A nanobody against the small subunit of exodeoxyribonuclease 7

A single arginine was the only positively charged residue at this site on the exodeoxyribonuclease 7 small subunit from Burkholderiales. Around it lay a largely helical surface of glutamates, small residues, leucines and polar amides, bordered by two loops. The binder was a 113-residue nanobody, numbered here sequentially along its chain. All structures and outcomes below were computed, and real binding may differ from these predictions.

Target sequence: MASTPLPQDFETALAELETLVQAMENGSLPLEQSLAAYRRGVELTRVCQDRLSEAEQQVKVLEGELLRPMQAGALDEE

Starting nanobody: QVQLQESGGGLVQPGGSLRLSCAASGTIISSLLVGWYRQAPGKERELVASIVTEDLILYAESVEGRFTISRDNVKNTLYLQMNSLKPEDTAMYYCRDFKRKSWGQGTQVTVSS

Co-folded model of the target and the binder:
Amino acid sequence: MASTPLPQDFETALAELETLVQAMENGSLPLEQSLAAYRRGVELTRVCQDRLSEAEQQVKVLEGELLRPMQAGALDEE
Amino acid sequence: QVQLQESGGGLVQPGGSLRLSCAASGTIISSLLVGWYRQAPGKERELVASIVTEDLILYAESVEGRFTISRDNVKNTLYLQMNSLKPEDTAMYYCRDFKRKSWGQGTQVTVSS
Repeated sequence: MASTPLPQDFETALAELETLVQAMENGSLPLEQSLAAYRRGVELTRVCQDRLSEAEQQVKVLEGELLRPMQAGALDEE
Repeated sequence: QVQLQESGGGLVQPGGSLRLSCAASGTIISSLLVGWYRQAPGKERELVASIVTEDLILYAESVEGRFTISRDNVKNTLYLQMNSLKPEDTAMYYCRDFKRKSWGQGTQVTVSS
């Protein structure tokens, strides 16, 4: 059974999700295709949410690193 | 910069067939997340067919059984085989690479007596 893994990068997952949503919204798909698109879309939504959460966490870590020299009394580097 | 180029459009009679081709200039068109859209006069652009994954290929109901999307990985070309064409299929047909968010210039398909 060939099964394509979910894309893990945000832009690819969002692009795939956009394609599926457009197909389902206009009622253009036969039933079996609609169900497959729906199942795939649920999984893609989770990927997008996970990537967003990871990006938020990385921003928090970066903010902490940008503040360390100022907290230690070091001169701000520009 | 990715430029997609469609070809193969033309004027055909109802019941006829055409094969559209799409290739990228300067790079390789994506193997997945590619598809064909069409836009008829006075209508919004709509999805016709898409290769989402190797296991998930979508067709609009209006073209199912008549159109076949395919990709030649050696030539890096996306195809749309259109059989049993109807006047309602008259539109400008565009290929799209969803990951690159790229459109082609379009190729006109006109189905008329």

Each mutant was made from the best design so far and compared with it. Replacements always refer to the nanobody, whose three binding loops are called CDR1, CDR2 and CDR3.

Mutant 1. The first mutant combined p.Asp55Ile, p.Leu58Asn and p.Tyr59Leu in CDR2. Asp55 had rested against target Ala2 and hydrogen-bonded to the backbone of Ser3, Leu58 had packed against target Leu29, and the backbone of Tyr59 had bonded to target Gln33. The mutant was predicted to bind more weakly and was dropped. No reliable pose emerged. Removing a hydrogen-bonding side chain and making a hydrophobic contact polar could both have hurt, but their effects could not be separated.

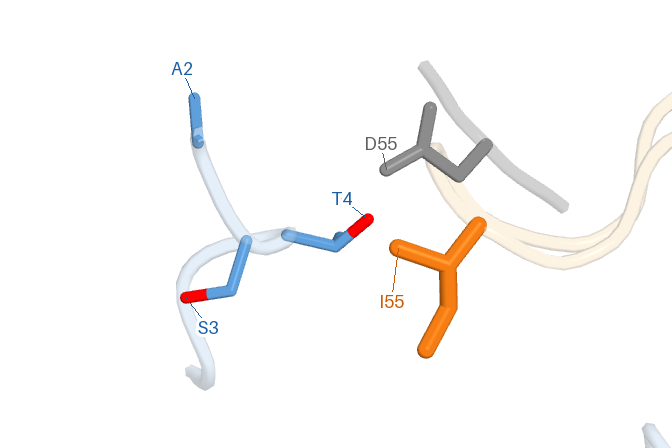
Replacement p.Asp55Ile near target Ala2, Ser3 and Thr4, with the old side chain gray, the new one orange and the target blue. Dashes in these pictures mark polar contacts in a single prediction; the text follows the consensus of the predictions, so the two can differ.

Mutant 2. In CDR1, p.Leu32Tyr replaced a leucine that only grazed target Thr4. The result was a predicted gain, and this became the best design so far. Tyr32 made no stable contact with the target, although nanobody Thr53 acquired a hydrogen bond to Thr4. The benefit may have been indirect, through the positioning of the neighbouring loop.

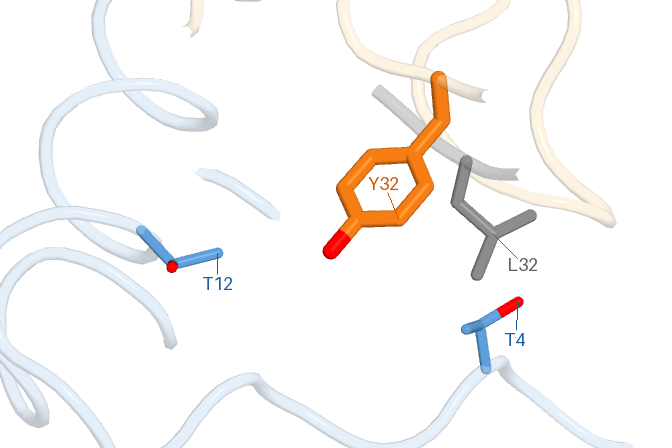
Replacement p.Leu32Tyr with target Thr4 and Thr12.

Mutant 3. Lys99 of CDR3, which lightly touched target Thr12 and Ala15, was changed by p.Lys99Thr. Predicted affinity was lower, so lysine stayed. Threonine held no lasting contact, perhaps because its short, branched side chain could not reach the helix.

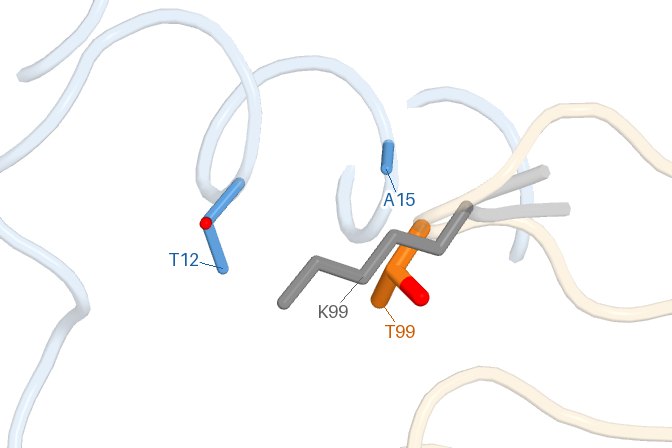
Replacement p.Lys99Thr with target Thr12 and Ala15.

Mutant 4. With p.Lys99Gly, the side chain that brushed target Thr12 and Ala15 was removed altogether. By the model, this mutant was far less likely to bind, and it was discarded. It could not be placed on the target with confidence. Such light contacts hardly explained so large an effect; glycine may also have made CDR3 too flexible.

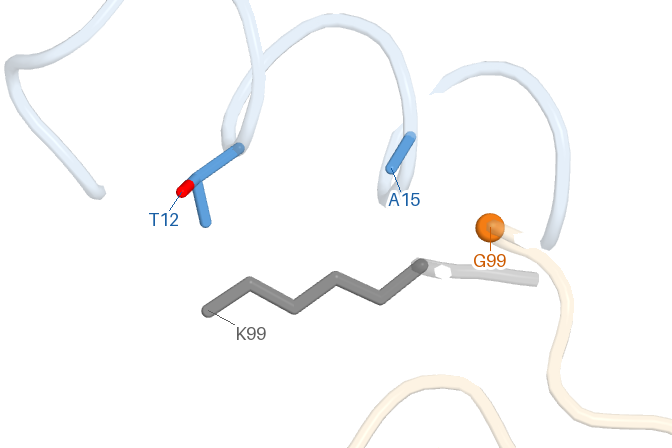
Replacement p.Lys99Gly laid onto the earlier design's pose, with target Thr12 and Ala15.

Mutant 5. Three replacements came together: p.Val34Leu in CDR1, and p.Thr53Asn and p.Glu54Pro in CDR2. Val34 had made no regular contact, Thr53 had packed against and hydrogen-bonded to target Thr4, and Glu54 had just reached that residue. The combination outperformed its parent in silico, and all three were carried forward. Asn53 kept the Thr4 contacts and added a hydrogen bond to target Glu16, Pro54 packed against Thr4, and Leu34 stayed out of contact. An amide can bridge two polar partners and proline can stiffen a loop, so either might have contributed.

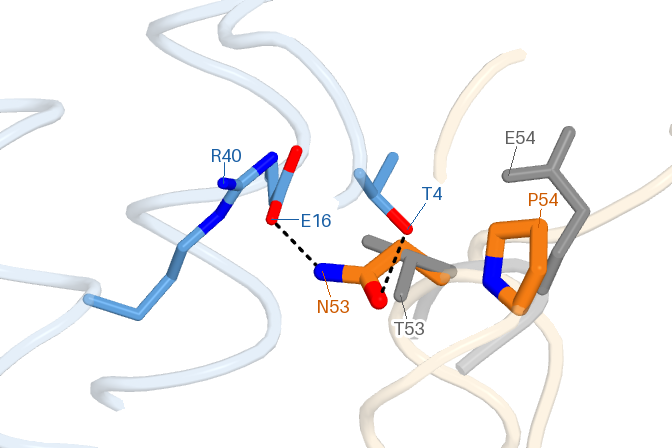
Replacements p.Thr53Asn and p.Glu54Pro with target Thr4, Glu16 and Arg40.

Mutant 6. This mutant carried p.Leu33Ala, p.Asn53Ser and p.Phe98His, one in each loop. On the target, Leu33 had lain against Ala15 and Glu16, Asn53 had bridged Thr4 and Glu16, and Phe98 had covered Thr19 and Gln22. A predicted loss followed, and none was kept. Ala33 reached only Ala15, while Ser53 lost both hydrogen bonds and merely skimmed Glu16 and Arg40. His98 retained the packing partners of phenylalanine, and nanobody Tyr37 gained contact with target Gln22. The two shortened side chains were plausible causes, though neither was tested alone.

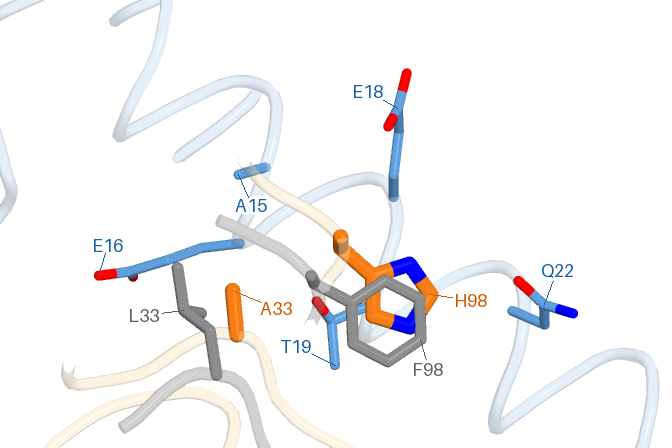
Replacements p.Phe98His and p.Leu33Ala with target Ala15, Glu16, Glu18, Thr19 and Gln22.

Mutant 7. The single replacement p.Leu33Thr altered the CDR1 residue lying against target Ala15 and Glu16. It underperformed in silico and was set aside. Threonine touched the same two residues, and nanobody Lys99 now packed against Ala15, so the contacts did not explain the loss. A shorter side chain, branched next to the backbone, may have fitted less closely.

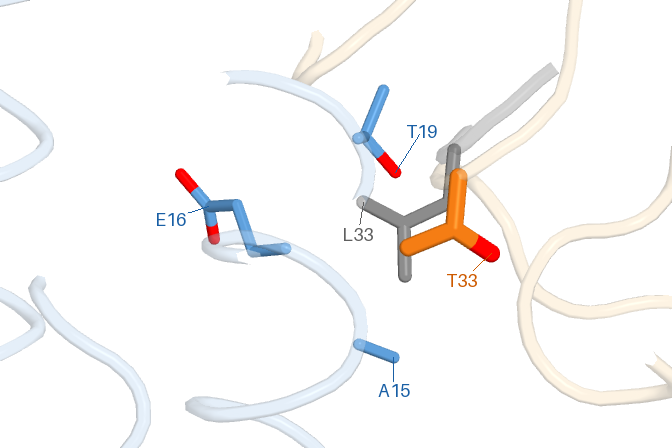
Replacement p.Leu33Thr with target Ala15, Glu16 and Thr19.

Mutant 8. In CDR3, p.Phe98Lys exchanged the ring covering target Thr19 and Gln22 for a flexible, charged chain. The model expected weaker binding, and phenylalanine was retained. Lys98 packed against target Glu18 instead, without a salt bridge, and the backbone hydrogen bond between nanobody Leu47 and target Asn26 disappeared. A nearby opposite charge apparently did not make up for the lost ring.

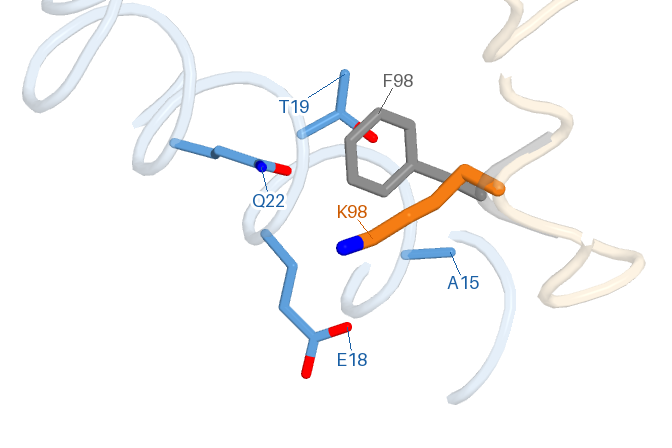
Replacement p.Phe98Lys with target Ala15, Glu18, Thr19 and Gln22.

Mutant 9. At this stage Lys99 made only a glancing contact with target Thr12, and p.Lys99Gln removed its charge. Predicted affinity was essentially unchanged, and the best design so far stood. Glutamine lightly touched Thr12 and Ala15, suggesting that a fairly long side chain could serve here without a positive charge.

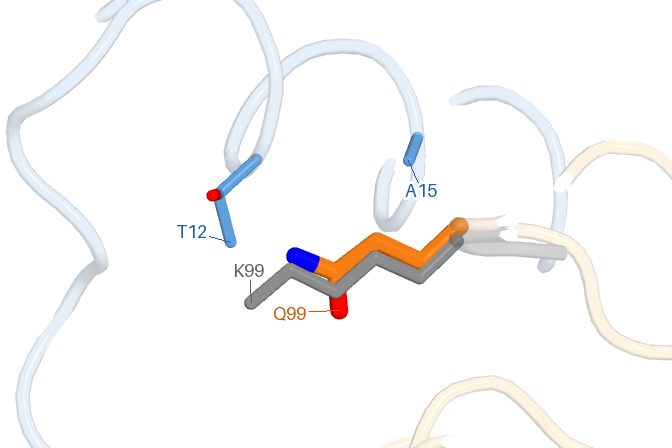
Replacement p.Lys99Gln with target Thr12 and Ala15.

Mutant 10. Next, p.Leu56Met and p.Ile57Leu in CDR2 were combined with p.Lys101Asn in CDR3. Leu56 had packed against target Arg40, Ile57 had grazed target Gln33, and Lys101 had made no persistent contact. The mutant was predicted to bind more tightly and became the best design so far. Met56 reached both Ala36 and Arg40, while the contacts at 57 and 101 were unchanged. In the nanobody framework, Tyr37 gained a hydrogen bond to target Gln22 and Leu47 packed against it. Flexible methionine may have suited the shallow surface beside the arginine, but the gain belonged to the three replacements together.

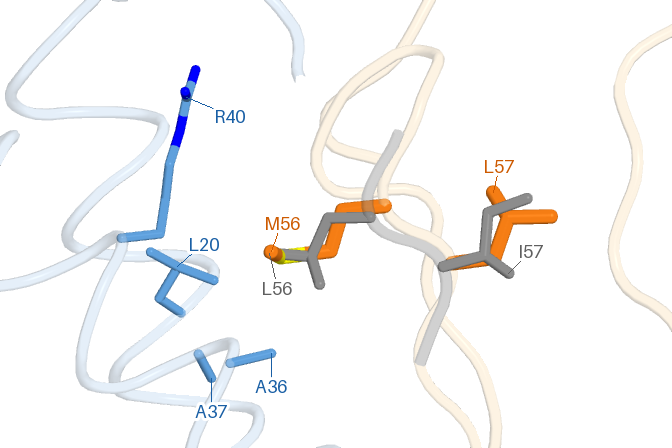
Replacements p.Leu56Met and p.Ile57Leu with target Leu20, Ala36, Ala37 and Arg40.

Mutant 11. CDR2 received p.Asn53Leu, p.Pro54Phe and p.Tyr59Arg. Asn53 had bonded to target Thr4 and Glu16, Pro54 had rested on Thr4, and the Tyr59 backbone had bonded to target Gln33. The predicted loss was large, and the mutant was abandoned. The model found no dependable pose. Leucine cannot form the side-chain hydrogen bonds of asparagine, and phenylalanine may have crowded the target's N-terminal loop, but no single cause was isolated.

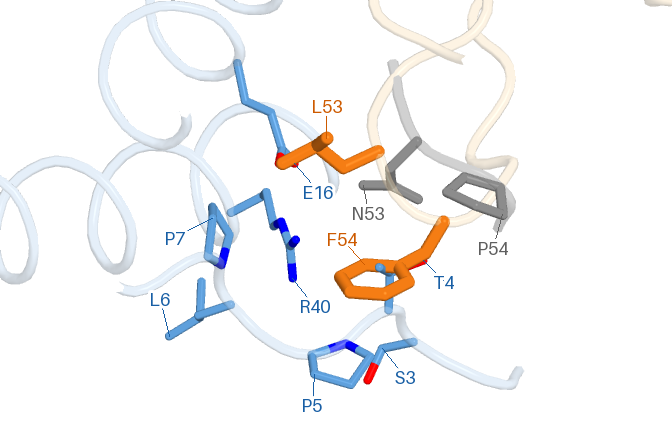
Replacements p.Asn53Leu and p.Pro54Phe laid onto the earlier design's pose, with target Ser3 to Pro7, Glu16 and Arg40.

Mutant 12. Lys99, which had no stable target contact in this design, underwent p.Lys99Arg. The two designs performed about equally in silico, and lysine remained. Arg99 formed a hydrogen bond to target Thr12. An exposed bond of this kind competes with water, which may be why it brought no evident benefit.

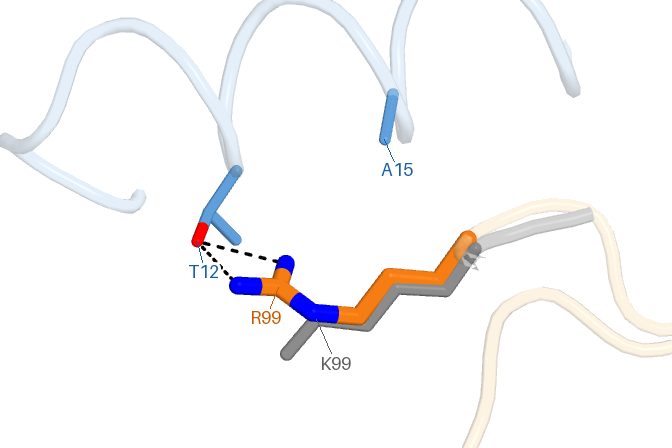
Replacement p.Lys99Arg with target Thr12 and Ala15.

Mutant 13. On its own, p.Asn53His replaced the amide linking target Thr4 and Glu16. Predicted affinity was much lower, so asparagine was kept. Histidine preserved the Thr4 contacts and packed against target Arg40, but the Glu16 bond vanished, as did the bond from the nanobody Asp55 backbone to Thr4. The ring was probably too bulky to maintain this network.

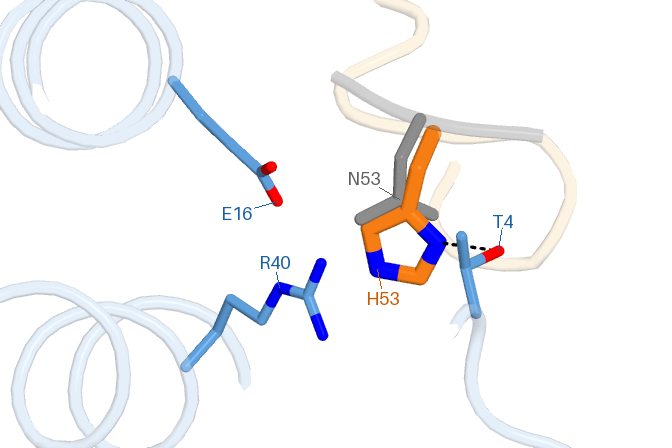
Replacement p.Asn53His with target Thr4, Glu16 and Arg40.

Mutant 14. With p.Leu33Gln, the leucine against target Ala15 and Glu16 gave way to a polar residue. This mutant was more likely to bind, by the model, and took over as the best design so far. Nanobody Gln33 kept both contacts, while Lys99 gained packing against target Glu11 and Ala15 and a hydrogen bond to Thr12. Glutamine may have supplied the reach that alanine and threonine lacked, with a tip better suited than leucine to a charged neighbour.

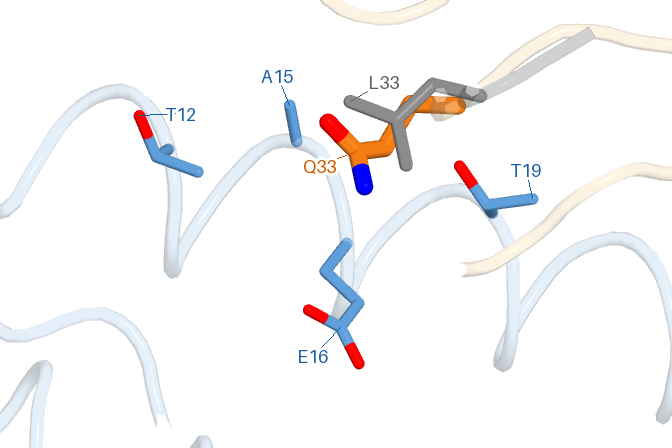
Replacement p.Leu33Gln with target Thr12, Ala15, Glu16 and Thr19.

Mutant 15. The replacements p.Ser50Thr, p.Met56Phe and p.Leu58Arg all lay in CDR2. On the target, Ser50 had skimmed Thr19 and Ala23, Met56 now rested on Ala36, and Leu58 had packed against Leu29 and Gln33. The mutant was predicted to bind far more weakly and was not retained. Thr50 and Arg58 packed against Ala23, Arg58 still touched Leu29, and Phe56 turned to Leu20. Despite some new packing elsewhere, the backbone bonds from nanobody Leu47 to target Asn26 and from nanobody Asp55 to target Thr4 were lost. Together, the larger side chains may have pushed the nanobody out of register.

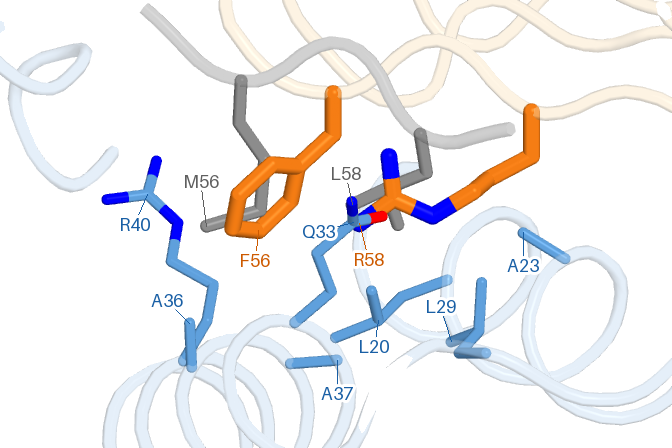
Replacements p.Leu58Arg and p.Met56Phe with target Leu20, Ala23, Leu29, Gln33, Ala36, Ala37 and Arg40.

Mutant 16. Lys99 now lay along target Glu11, Thr12 and Ala15 and hydrogen-bonded to Thr12; p.Lys99Ile made it branched and nonpolar. The mutant underperformed badly in silico and was dropped. Isoleucine kept only a faint contact with Ala15. Like threonine, it branches next to the backbone and probably lacked the necessary reach.

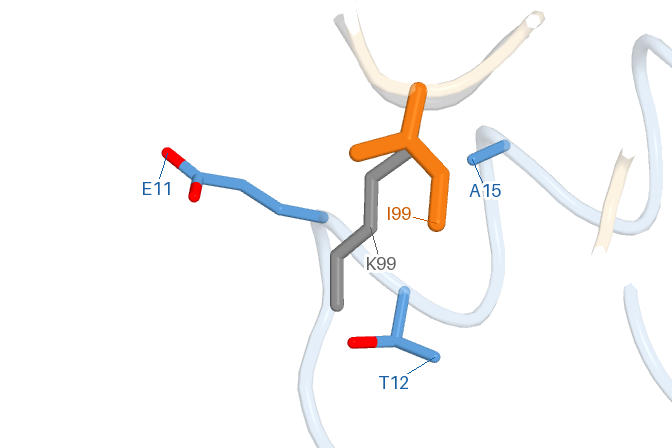
Replacement p.Lys99Ile with target Glu11, Thr12 and Ala15.

Mutant 17. The same lysine, spanning target Glu11, Thr12 and Ala15, was exchanged for an aromatic residue by p.Lys99Tyr. There was neither a clear predicted gain nor a loss, and lysine stayed. Tyrosine packed against all three residues without the hydrogen bond, and nanobody Asp55 gained packing against target Thr4. Reach again seemed to matter more than charge or a particular bond.

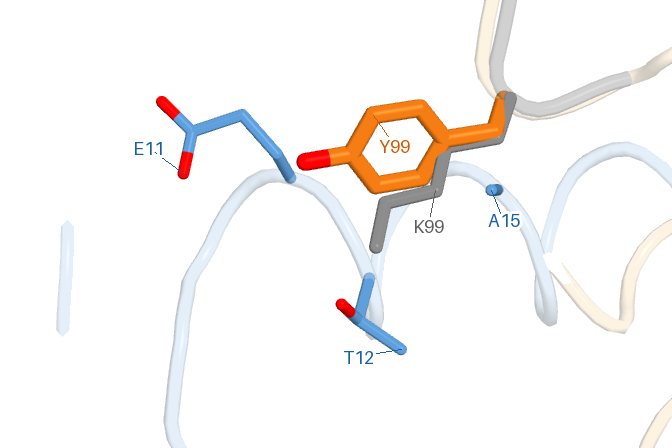
Replacement p.Lys99Tyr with target Glu11, Thr12 and Ala15.

Mutant 18. Here p.Ile51Val and p.Val52Ile in CDR2 accompanied p.Phe98Asn in CDR3. On the target, Ile51 had grazed Thr19, Val52 had packed against Glu16 and Leu20, and Phe98 had covered Glu18, Thr19 and Gln22. Predicted affinity fell, and the replacements were not adopted. Val51 lost contact, Ile52 added Thr19, and Asn98 bonded to Thr19 but no longer reached Glu18 or Gln22. Nanobody Tyr37 and Leu47 traded their Gln22 contacts for packing against target Asn26, and the salt bridge from nanobody Arg96 to target Glu18 broke. Losing the ring may have unsettled this patch, although the other replacements could have contributed.

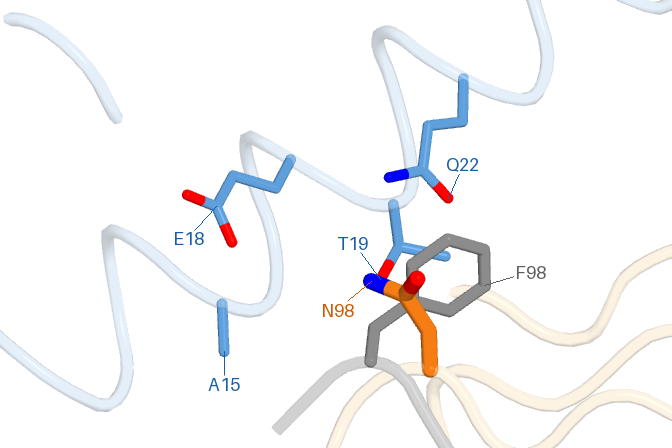
Replacement p.Phe98Asn with target Ala15, Glu18, Thr19 and Gln22.

The best design overall was mutant 14, which carried p.Leu32Tyr, p.Leu33Gln, p.Val34Leu, p.Thr53Asn, p.Glu54Pro, p.Leu56Met, p.Ile57Leu and p.Lys101Asn. It was predicted to bind far more tightly than the starting nanobody, with a confidently modelled interface.

Final nanobody: QVQLQESGGGLVQPGGSLRLSCAASGTIISSYQLGWYRQAPGKERELVASIVNPDMLLYAESVEGRFTISRDNVKNTLYLQMNSLKPEDTAMYYCRDFKRNSWGQGTQVTVSS

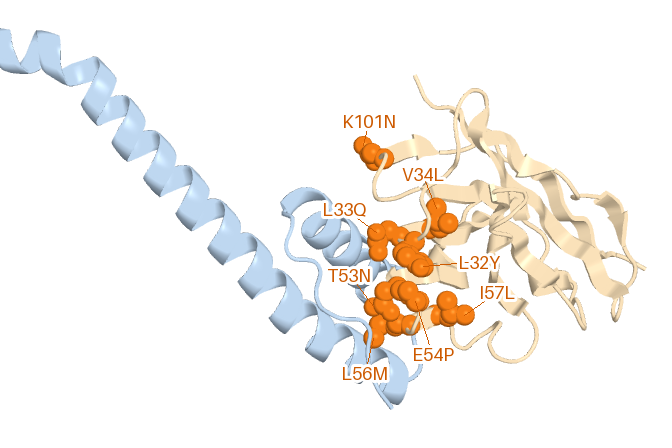
The whole final complex, with the target pale blue, the nanobody pale orange and the side chains that differ from the start as orange spheres.

The predictions favored a compact, polar CDR2 tip at the target's N-terminal loop: Asn53 bridging target Thr4 and Glu16, with Pro54 and Asp55 also holding Thr4. Beside it they favored moderately sized hydrophobic side chains, with Val52 on target Glu16 and Leu20, Met56 on Ala36, and Leu58 on Leu29 and Gln33. Apart from position 53, these were changed only in combinations, so their individual roles were less certain.

Along the first target helix, the model preferred glutamine at nanobody position 33 against Ala15 and Glu16, and phenylalanine at 98 over Glu18, Thr19 and Gln22. Position 99 needed a long side chain, with lysine, glutamine, arginine and tyrosine all tolerated. Tyrosine was favored at 32 despite having no steady target contact.

Unaltered nanobody residues completed the interface. Arg96 paired with target Glu18, Tyr37 bonded to Gln22, Leu47 and Glu61 made backbone bonds to Asn26 and Ser28, and Glu64 and the Tyr59 backbone bonded to target Gln33. The predictions argued against glycine or side chains branched next to the backbone at 99, short residues at 33, histidine at 53, loss of the phenyl ring at 98, and combinations that added bulk to CDR2 at the cost of its hydrogen bonds.